The target is protein activator of interferon induced protein kinase EIF2AK2.

Target sequence: MQSTPFSGFCSLGKMITAKPGKTPIQVLHEYGMKTKNIPVYECERSDVQIHVPTFTFRVTVGDITCTGEGTSKKLAKHRAAEAAIHILKANASI

Starting antibody Fv (numbered sequentially along each chain, with H: marking heavy-chain, L: light-chain and no prefix target residues): VH: EVQLQQSGPELVKPGASVKISCKASGYTFTSHFMNWVKQSHGKNLEWIGLINPGNGKTRYNQKFKGKATLTVDKSSRTAYMELLSLTSEDSAVYYCARDLSYNFILDVWGAGTTVTVSS VL: DIQMTQTTSSLSASLGDRVTISCRASQDILNLLHWYQQKPDGTVNLLIFYASTLGSGVPSRFSGSGSGTDYSLTISNLEQEDIATYFCQQSLSLSLTFGGGTKLEIK

Folding the sequences together gives this model.
Amino acid sequence: MQSTPFSGFCSLGKMITAKPGKTPIQVLHEYGMKTKNIPVYECERSDVQIHVPTFTFRVTVGDITCTGEGTSKKLAKHRAAEAAIHILKANASI
Amino acid sequence: EVQLQQSGPELVKPGASVKISCKASGYTFTSHFMNWVKQSHGKNLEWIGLINPGNGKTRYNQKFKGKATLTVDKSSRTAYMELLSLTSEDSAVYYCARDLSYNFILDVWGAGTTVTVSS
Amino acid sequence: DIQMTQTTSSLSASLGDRVTISCRASQDILNLLHWYQQKPDGTVNLLIFYASTLGSGVPSRFSGSGSGTDYSLTISNLEQEDIATYFCQQSLSLSLTFGGGTKLEIK
């Protein structure tokens, strides 16, 4: 079955980074698997009045909610995950 | 209603120390970080540090290490900040502020405690 | 530390105006940017978090935008109660840091 708890008004896409190692999406997913706080992503469209489309993704992991914005869904999701990772790293030391 | 009630103004002499309090109500005290913020000259805001009331762990702005000590008393739902070896540069308004959800967003602030250091 | 810069320290506007307050970070802060309002009596309220999310109970005339290093707070239809000093804050790294503030006055 391909149904996912991450459904929203925009379909979720898979983000791929050109960098070696793991993408922020992969890192956050592994963290979620270990902590039983699976990341939930929601994609939001920009206002149609914006000259260049801007996409906003919101990610929720446990108690943490972050957003990311970009000119593509891929970039917006990637940036949301990066933000969440920074918060979780800082939180873990406390 | 979530509230942070801070202790009253302090007038102290150089070289002394002061301990100010921040009593929390209306939420689960141990489920949010408590932050402290200094406001100088009615304008500049500086983050001093935070404490996790659940386990007592702290993080400090490096500038305030040795100046400020953060503690909590879980039974009274009160956070404390002690300022040591006071100088005129420590004269400021000091705020406690809780975080929203372990995410370093300061969603509820106390009314502030004015500390005046004068000889 | 990440430096937050609000180049406009004081701003005057008329009731009903649209006002924009700018904040610049010394590096990309990944939308981990929050806005606070400090009233003249010292009361501090969270307005916007994660660059664009409206805080609880905050009037819809407030909005936030930006990404990367450049962020803005916009107040549409300025009201008398909006007399305050506005601060941005980053939470990408500890220590948390604030902009220098922008004091808004009504002409």

All structures and effects described here come from computational prediction, not from measurement.

## Trial 1

The swaps H:G54A in CDR-H2 and H:L106F in CDR-H3 replace residues with no stable target contact. The pair is predicted to be harmless, and the starting design stays. Neither new side chain engages the target, which probably explains why the added bulk makes no difference.

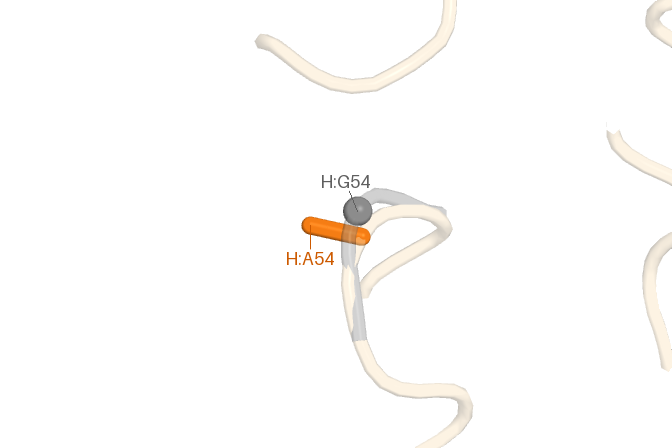
Close-up of H:G54A, with no target residue near enough to draw; close-ups show old side chains in gray, new ones in orange and target residues in blue. In every panel, a dashed line is a polar contact in that particular model; the text counts only contacts that most of the models share.

## Trial 2

H:K57I replaces a lysine resting on the target's C-terminal Ile94, and L:S52F replaces a serine with no lasting contact. The computed effect is neutral, so neither is kept. H:Ile57 still meets Ile94, suggesting that this contact needs no charge. L:Phe52 reaches Thr56 and Glu69 on the target's strands, without evident benefit.

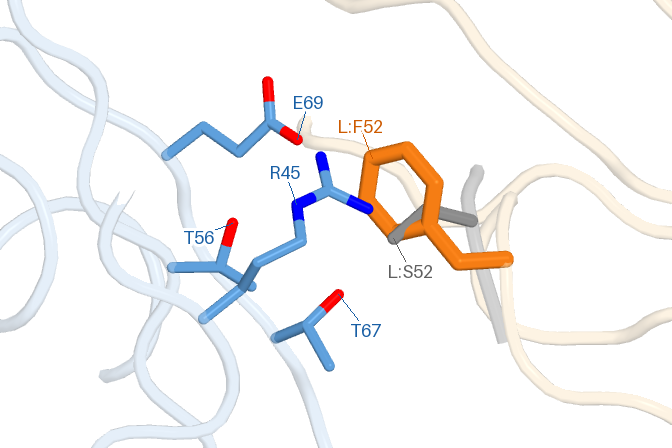
L:S52F with target Arg45, Thr56, Thr67 and Glu69.

## Trial 3

H:N52L removes an asparagine that hydrogen-bonds to the Ile94 backbone. L:N31D changes one that grazes Thr67, Gly68 and Glu69. Together they are predicted to destabilize the complex greatly and are discarded. The variant has no reliable modelled placement, but leucine cannot make that side-chain hydrogen bond, and aspartate may repel Glu69.

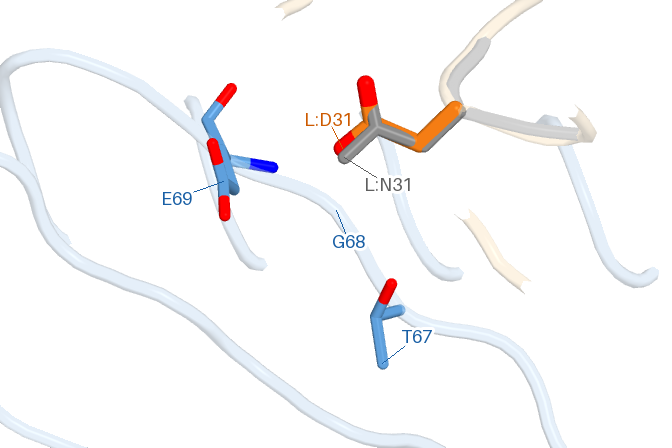
L:N31D, laid onto the earlier design's pose, with target Thr67, Gly68 and Glu69.

## Trial 4

H:S101Y replaces a serine lying loosely beside Asp63 and Ile64. L:Y50W replaces a tyrosine that contacts Thr65, Cys66 and Ile87 and hydrogen-bonds to the Thr65 backbone and, through its own backbone, to Thr67. The pair is expected to hurt and is dropped. L:Trp50 keeps Thr65 and Cys66 but loses Ile87 and the hydrogen bonds, while H:Tyr101 only brushes Asp63. The strand edge may need tyrosine's ring and hydroxyl together.

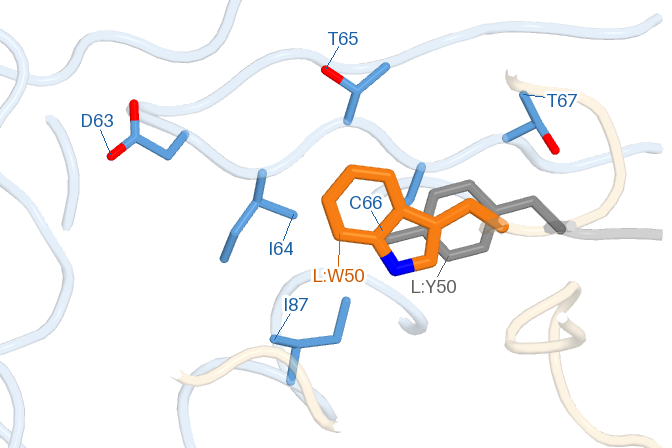
L:Y50W with target Asp63 through Thr67 and Ile87.

## Trial 5

H:Y102R replaces a tyrosine that leans on Asn91 and hydrogen-bonds to it through the binder's backbone. L:N31R replaces the asparagine skimming Thr67 to Glu69. The combination is computed to be favorable and becomes the best design so far. H:Arg102 retains the backbone bond. L:Arg31 lies along the strand, hydrogen-bonds to Thr67 and forms a salt bridge with Glu69. Positive charge plausibly suits this acidic surface, though neither swap can be credited alone.

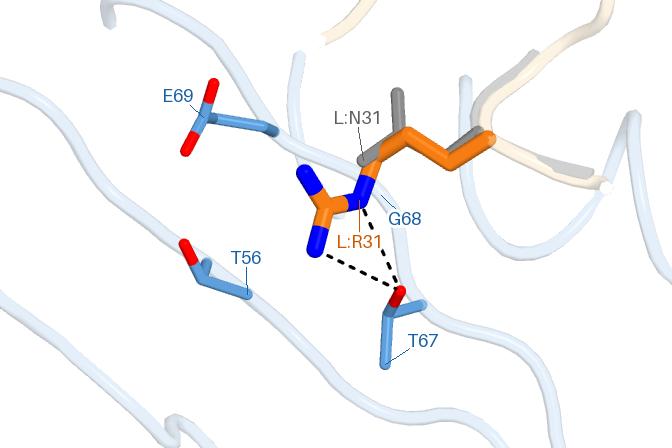
L:N31R with target Thr56, Thr67, Gly68 and Glu69.

## Trial 6

H:F33L replaces a ring against Asn91 and Ile94. H:R59I replaces an arginine that hydrogen-bonds to Ser93 and touches Ile94. The prediction is essentially unchanged, and the swaps are not adopted. Both new residues contact only Ile94, while H:Asn103 gains Ile87. Nonpolar contact with the target's tail may be enough here, even without the Ser93 bond.

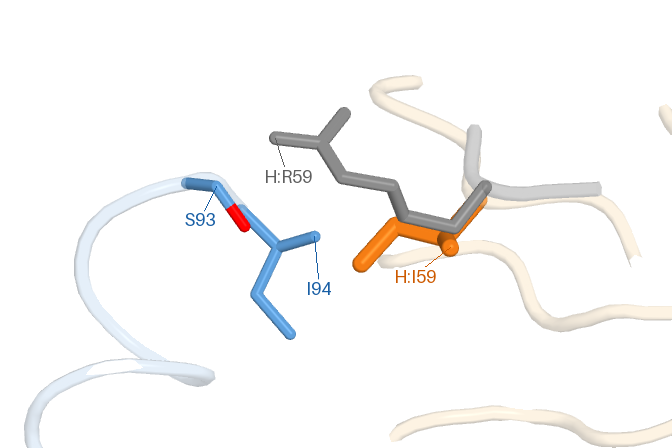
H:R59I with target Ser93 and Ile94.

## Trial 7

H:F104Y adds a hydroxyl to the ring contacting Ala90 and Ile94. L:R31L replaces the arginine bonded to Thr67 and Glu69. This variant is predicted to be harmful and is set aside. H:Tyr104 gains a hydrogen bond to Asn91 but leaves Ile94, and L:Leu31 touches Gly68 and Glu69 without polar bonds. L:Leu32 and L:Tyr50 both lose Ile87, so the new hydrogen bond may come at the cost of hydrophobic fit.

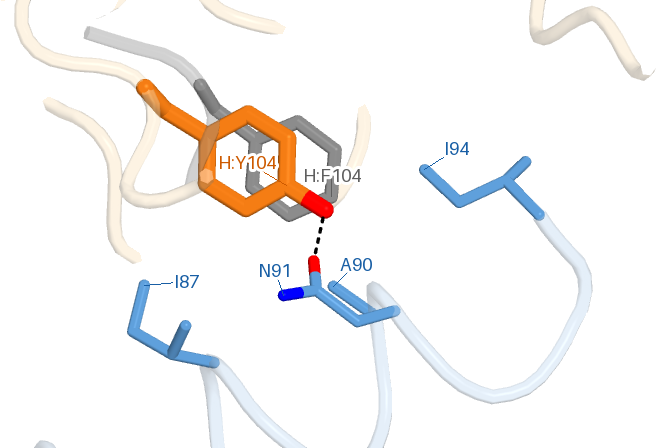
H:F104Y with target Ile87, Ala90, Asn91 and Ile94.

## Trial 8

H:R102Y restores tyrosine where arginine's backbone bonds to Asn91, and L:S95P changes a CDR-L3 serine with no consistent contact. The result is computed to be unfavorable, so H:Arg102 and L:Ser95 stay. H:Tyr102 keeps the bond and rests on Asn91 again, L:Pro95 makes no stable contact, and L:Thr53 loses a hydrogen bond to Arg58. The lost charge may matter, or proline may distort its loop.

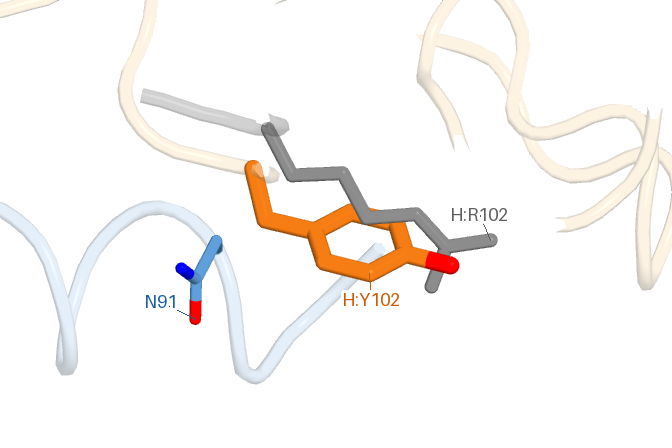
H:R102Y with target Asn91.

## Trial 9

H:R59Y replaces the arginine at Ser93 and Ile94, while L:L30F enlarges a leucine against Glu82 and Ala83 on the target's helix. The pair is expected to hurt substantially and is not kept. H:Tyr59 loses hold of the target, L:Phe30 extends to His86, and the L:Thr53 bond to Arg58 disappears. Since H:Ile59 was tolerated, losing Ile94 seems more important than losing Ser93, although the larger L:Phe30 may also fit poorly.

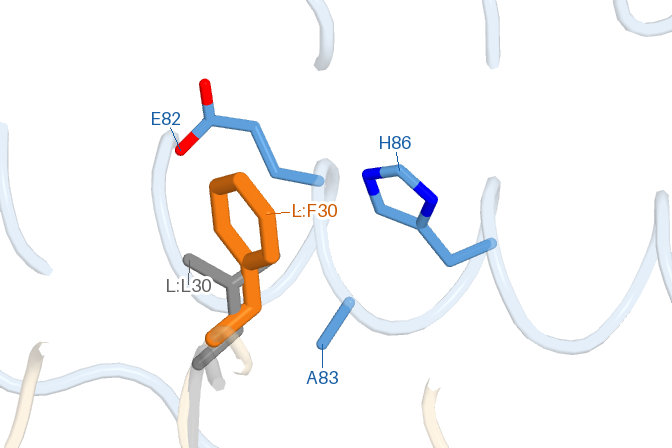
L:L30F with target Glu82, Ala83 and His86.

## Trial 10

H:R102L replaces the arginine whose backbone bonds to Asn91, and L:L30T shortens the leucine on Glu82 and Ala83. A strong destabilization of the complex is predicted, and both are dropped. With no trustworthy pose, contacts cannot explain the result. Lost positive charge and reduced nonpolar cover of the helix are both plausible causes.

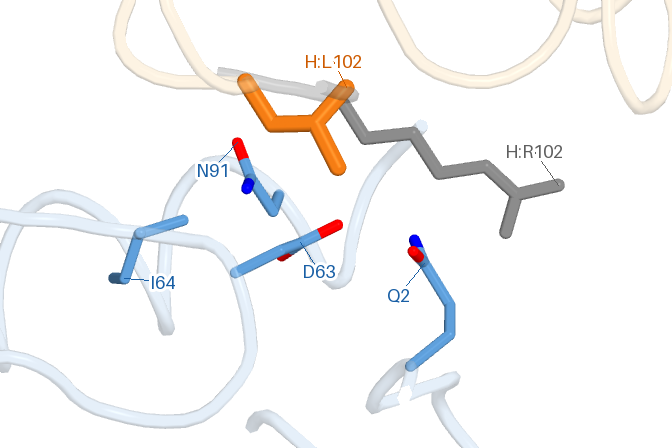
H:R102L with target Gln2, Asp63, Ile64 and Asn91.

## Trial 11

H:N52R lengthens an asparagine that now only grazes Ile94, and L:L92K replaces a leucine against His86. These swaps are predicted to be harmless but bring no gain and are left out. H:Arg52 contacts Ile94 and hydrogen-bonds to its backbone, while the L:Thr53 bond to Arg58 is lost. L:Lys92 still meets His86, probably because its hydrocarbon stem can stand in for leucine.

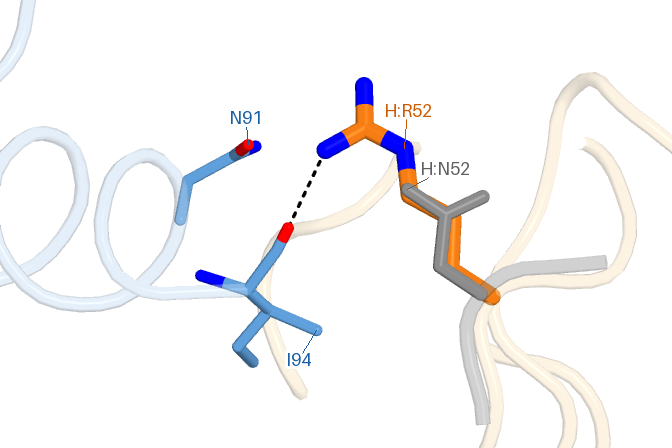
H:N52R with target Asn91 and Ile94.

## Trial 12

H:L50I reshapes a leucine contacting Ile94, and L:L94Y replaces one at the fringe of that same target residue. They are expected neither to help nor to hurt, and the best design so far stands. H:Ile50 keeps its contact, L:Tyr94 reaches Lys89 and Ala90, and H:Arg59 bonds to the Ala90 backbone. H:Phe104 trades Ile94 for Asn91, so gains and losses may cancel.

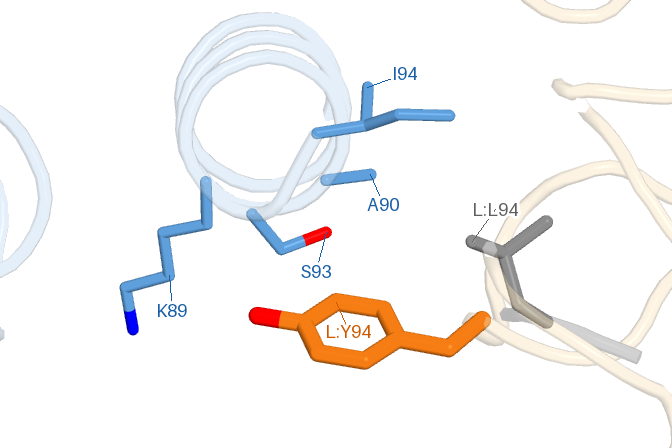
L:L94Y with target Lys89, Ala90, Ser93 and Ile94.

## Trial 13

H:F33Y adds a hydroxyl to the ring on Asn91 and Ile94, and H:S101R replaces the serine just within reach of Asp63 and Ile64. The pair is predicted to stabilize the complex and is carried forward. H:Tyr33 keeps its contacts and hydrogen-bonds to Asn91. H:Arg101 forms a salt bridge with Asp63, as H:Arg102 now does. H:Asn103 settles against Ile64 and bonds to the Asp63 and Thr65 backbones, although L:Tyr50 loses Ile87. Charge pairing probably anchors CDR-H3 along this loop, but the hydroxyl may contribute too.

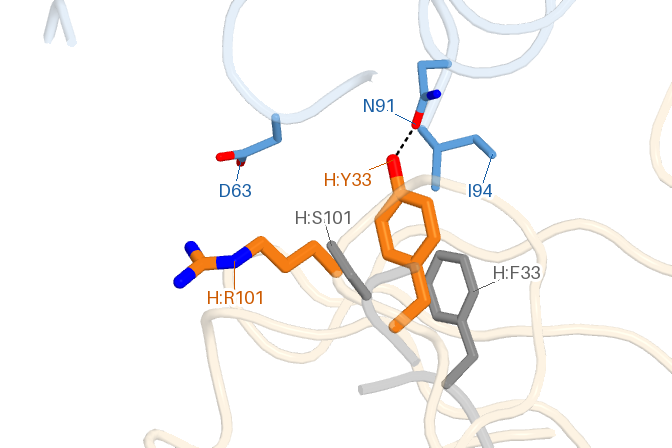
H:F33Y and H:S101R with target Asp63, Asn91 and Ile94.

## Trial 14

H:R102V replaces the arginine linking Asp63 and Asn91. L:Y50T removes the ring lying along Thr65 to Thr67 and its bond to the Thr65 backbone. The outcome is computed to be highly unfavorable, and neither is retained. The binder shifts, placing H:Val102 against Arg58 and Thr65 and leaving L:Thr50 scarcely in contact. H:Tyr33 loses Asn91 and H:Arg59 loses its Ser93 bond. The short side chains apparently cannot hold the original pose.

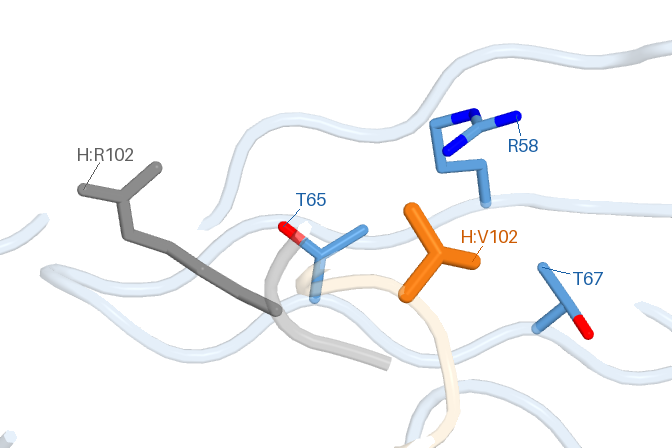
H:R102V, with the old binder laid onto the new pose, beside target Arg58, Thr65 and Thr67.

## Trial 15

H:R102L replaces the same arginine at Asp63 and Asn91, and L:L32Y replaces a leucine against Ala83 and Ile87. The pair is predicted to be very harmful and is discarded. H:Leu102 keeps the Asn91 backbone bond and touches Asp63 and Ile64, but cannot form the salt bridge. L:Tyr32 trades Ile87 for His86, and L:Leu30 loses Glu82. New hydrogen bonds elsewhere do not compensate, suggesting that the charge, the helix fit or both matter more.

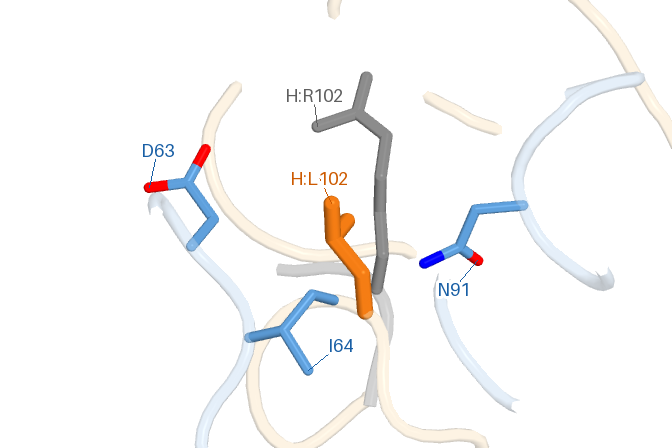
H:R102L with target Asp63, Ile64 and Asn91.

## Trial 16

H:N55S shortens an asparagine in marginal contact with Ile94, and L:R31L again replaces the arginine bonded to Thr67 and Glu69. The computed effect is negligible, and the best design so far is unchanged. H:Ser55 remains marginal, H:Asn52 moves against Ile94, and L:Leu31 touches Gly68 and Glu69. The Glu69 salt bridge thus appears dispensable in this design. That points toward H:F104Y in trial 7, although the background differs.

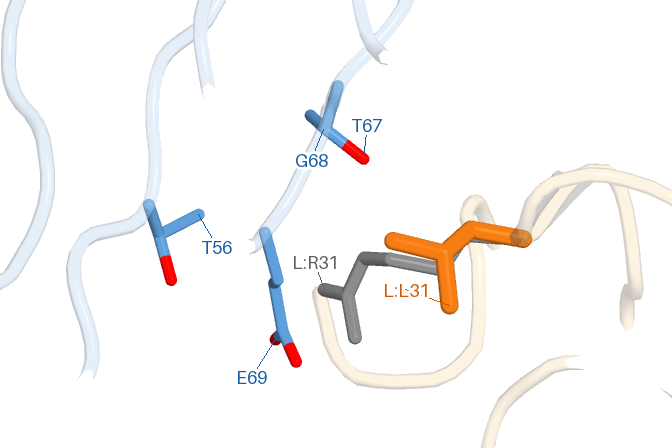
L:R31L with target Thr56, Thr67, Gly68 and Glu69.

## Trial 17

H:L50T replaces a leucine on Ile94, and H:R59F replaces the arginine that touches Ile94 and bonds to Ser93. The swaps are expected to hurt and are not adopted. Both still contact Ile94, and H:Phe59 rests on Ser93 without bonding. Farther away, H:Asn103 loses its hold on Asp63, Ile64 and Thr65. A smaller, more polar threonine or a rigid ring may reseat the tail and disturb CDR-H3.

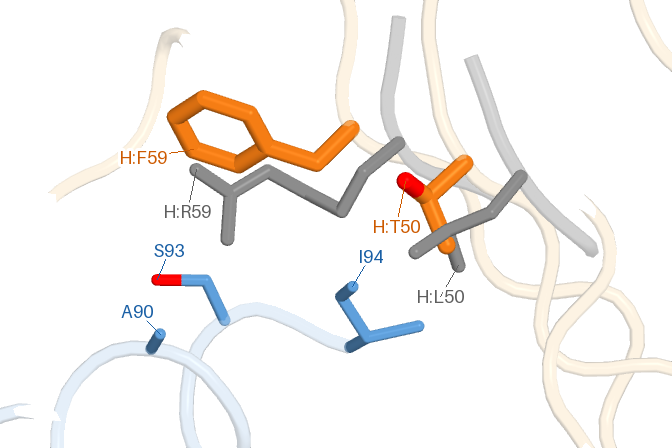
H:R59F and H:L50T with target Ala90, Ser93 and Ile94.

## What the predictions favor

The best design overall comes from trial 13 and carries H:F33Y, H:S101R, H:Y102R and L:N31R. It is predicted to be much better than the start, with moderate confidence in its interface.

Final sequence: VH: EVQLQQSGPELVKPGASVKISCKASGYTFTSHYMNWVKQSHGKNLEWIGLINPGNGKTRYNQKFKGKATLTVDKSSRTAYMELLSLTSEDSAVYYCARDLRRNFILDVWGAGTTVTVSS VL: DIQMTQTTSSLSASLGDRVTISCRASQDILRLLHWYQQKPDGTVNLLIFYASTLGSGVPSRFSGSGSGTDYSLTISNLEQEDIATYFCQQSLSLSLTFGGGTKLEIK

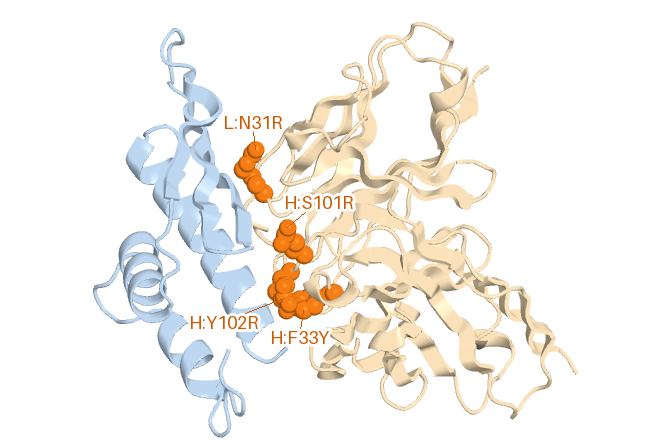
The final complex, with the target pale blue, the binder pale orange and side chains that differ from the start as orange spheres.

Because every trial pairs two swaps, preferences at single positions are inferences. The predictions favor arginines at H:101 and H:102 facing Asp63, with H:Asn103 bonding to the adjacent target backbone. Every replacement of H:Arg102 belongs to a less favorable variant. Along the strand, they favor tyrosine at L:50 over tryptophan or threonine. Near Glu69, L:31 accepts arginine or, in the final design, leucine, while aspartate is best avoided.

The helix and tail appear to want mostly nonpolar partners: leucines at L:30 and L:32 around Ala83, phenylalanine at H:104 against Ile87, Ala90 and Ile94, and leucine or isoleucine at H:50. Tyrosine at H:33 covers Ile94 while bonding to Asn91. H:55, H:57 and L:92 tolerate the changes tried. The predictions argue against aromatic rings at H:59, L:30 and L:32, threonine at H:50 or L:30, leucine at H:52 and an added hydroxyl at H:104.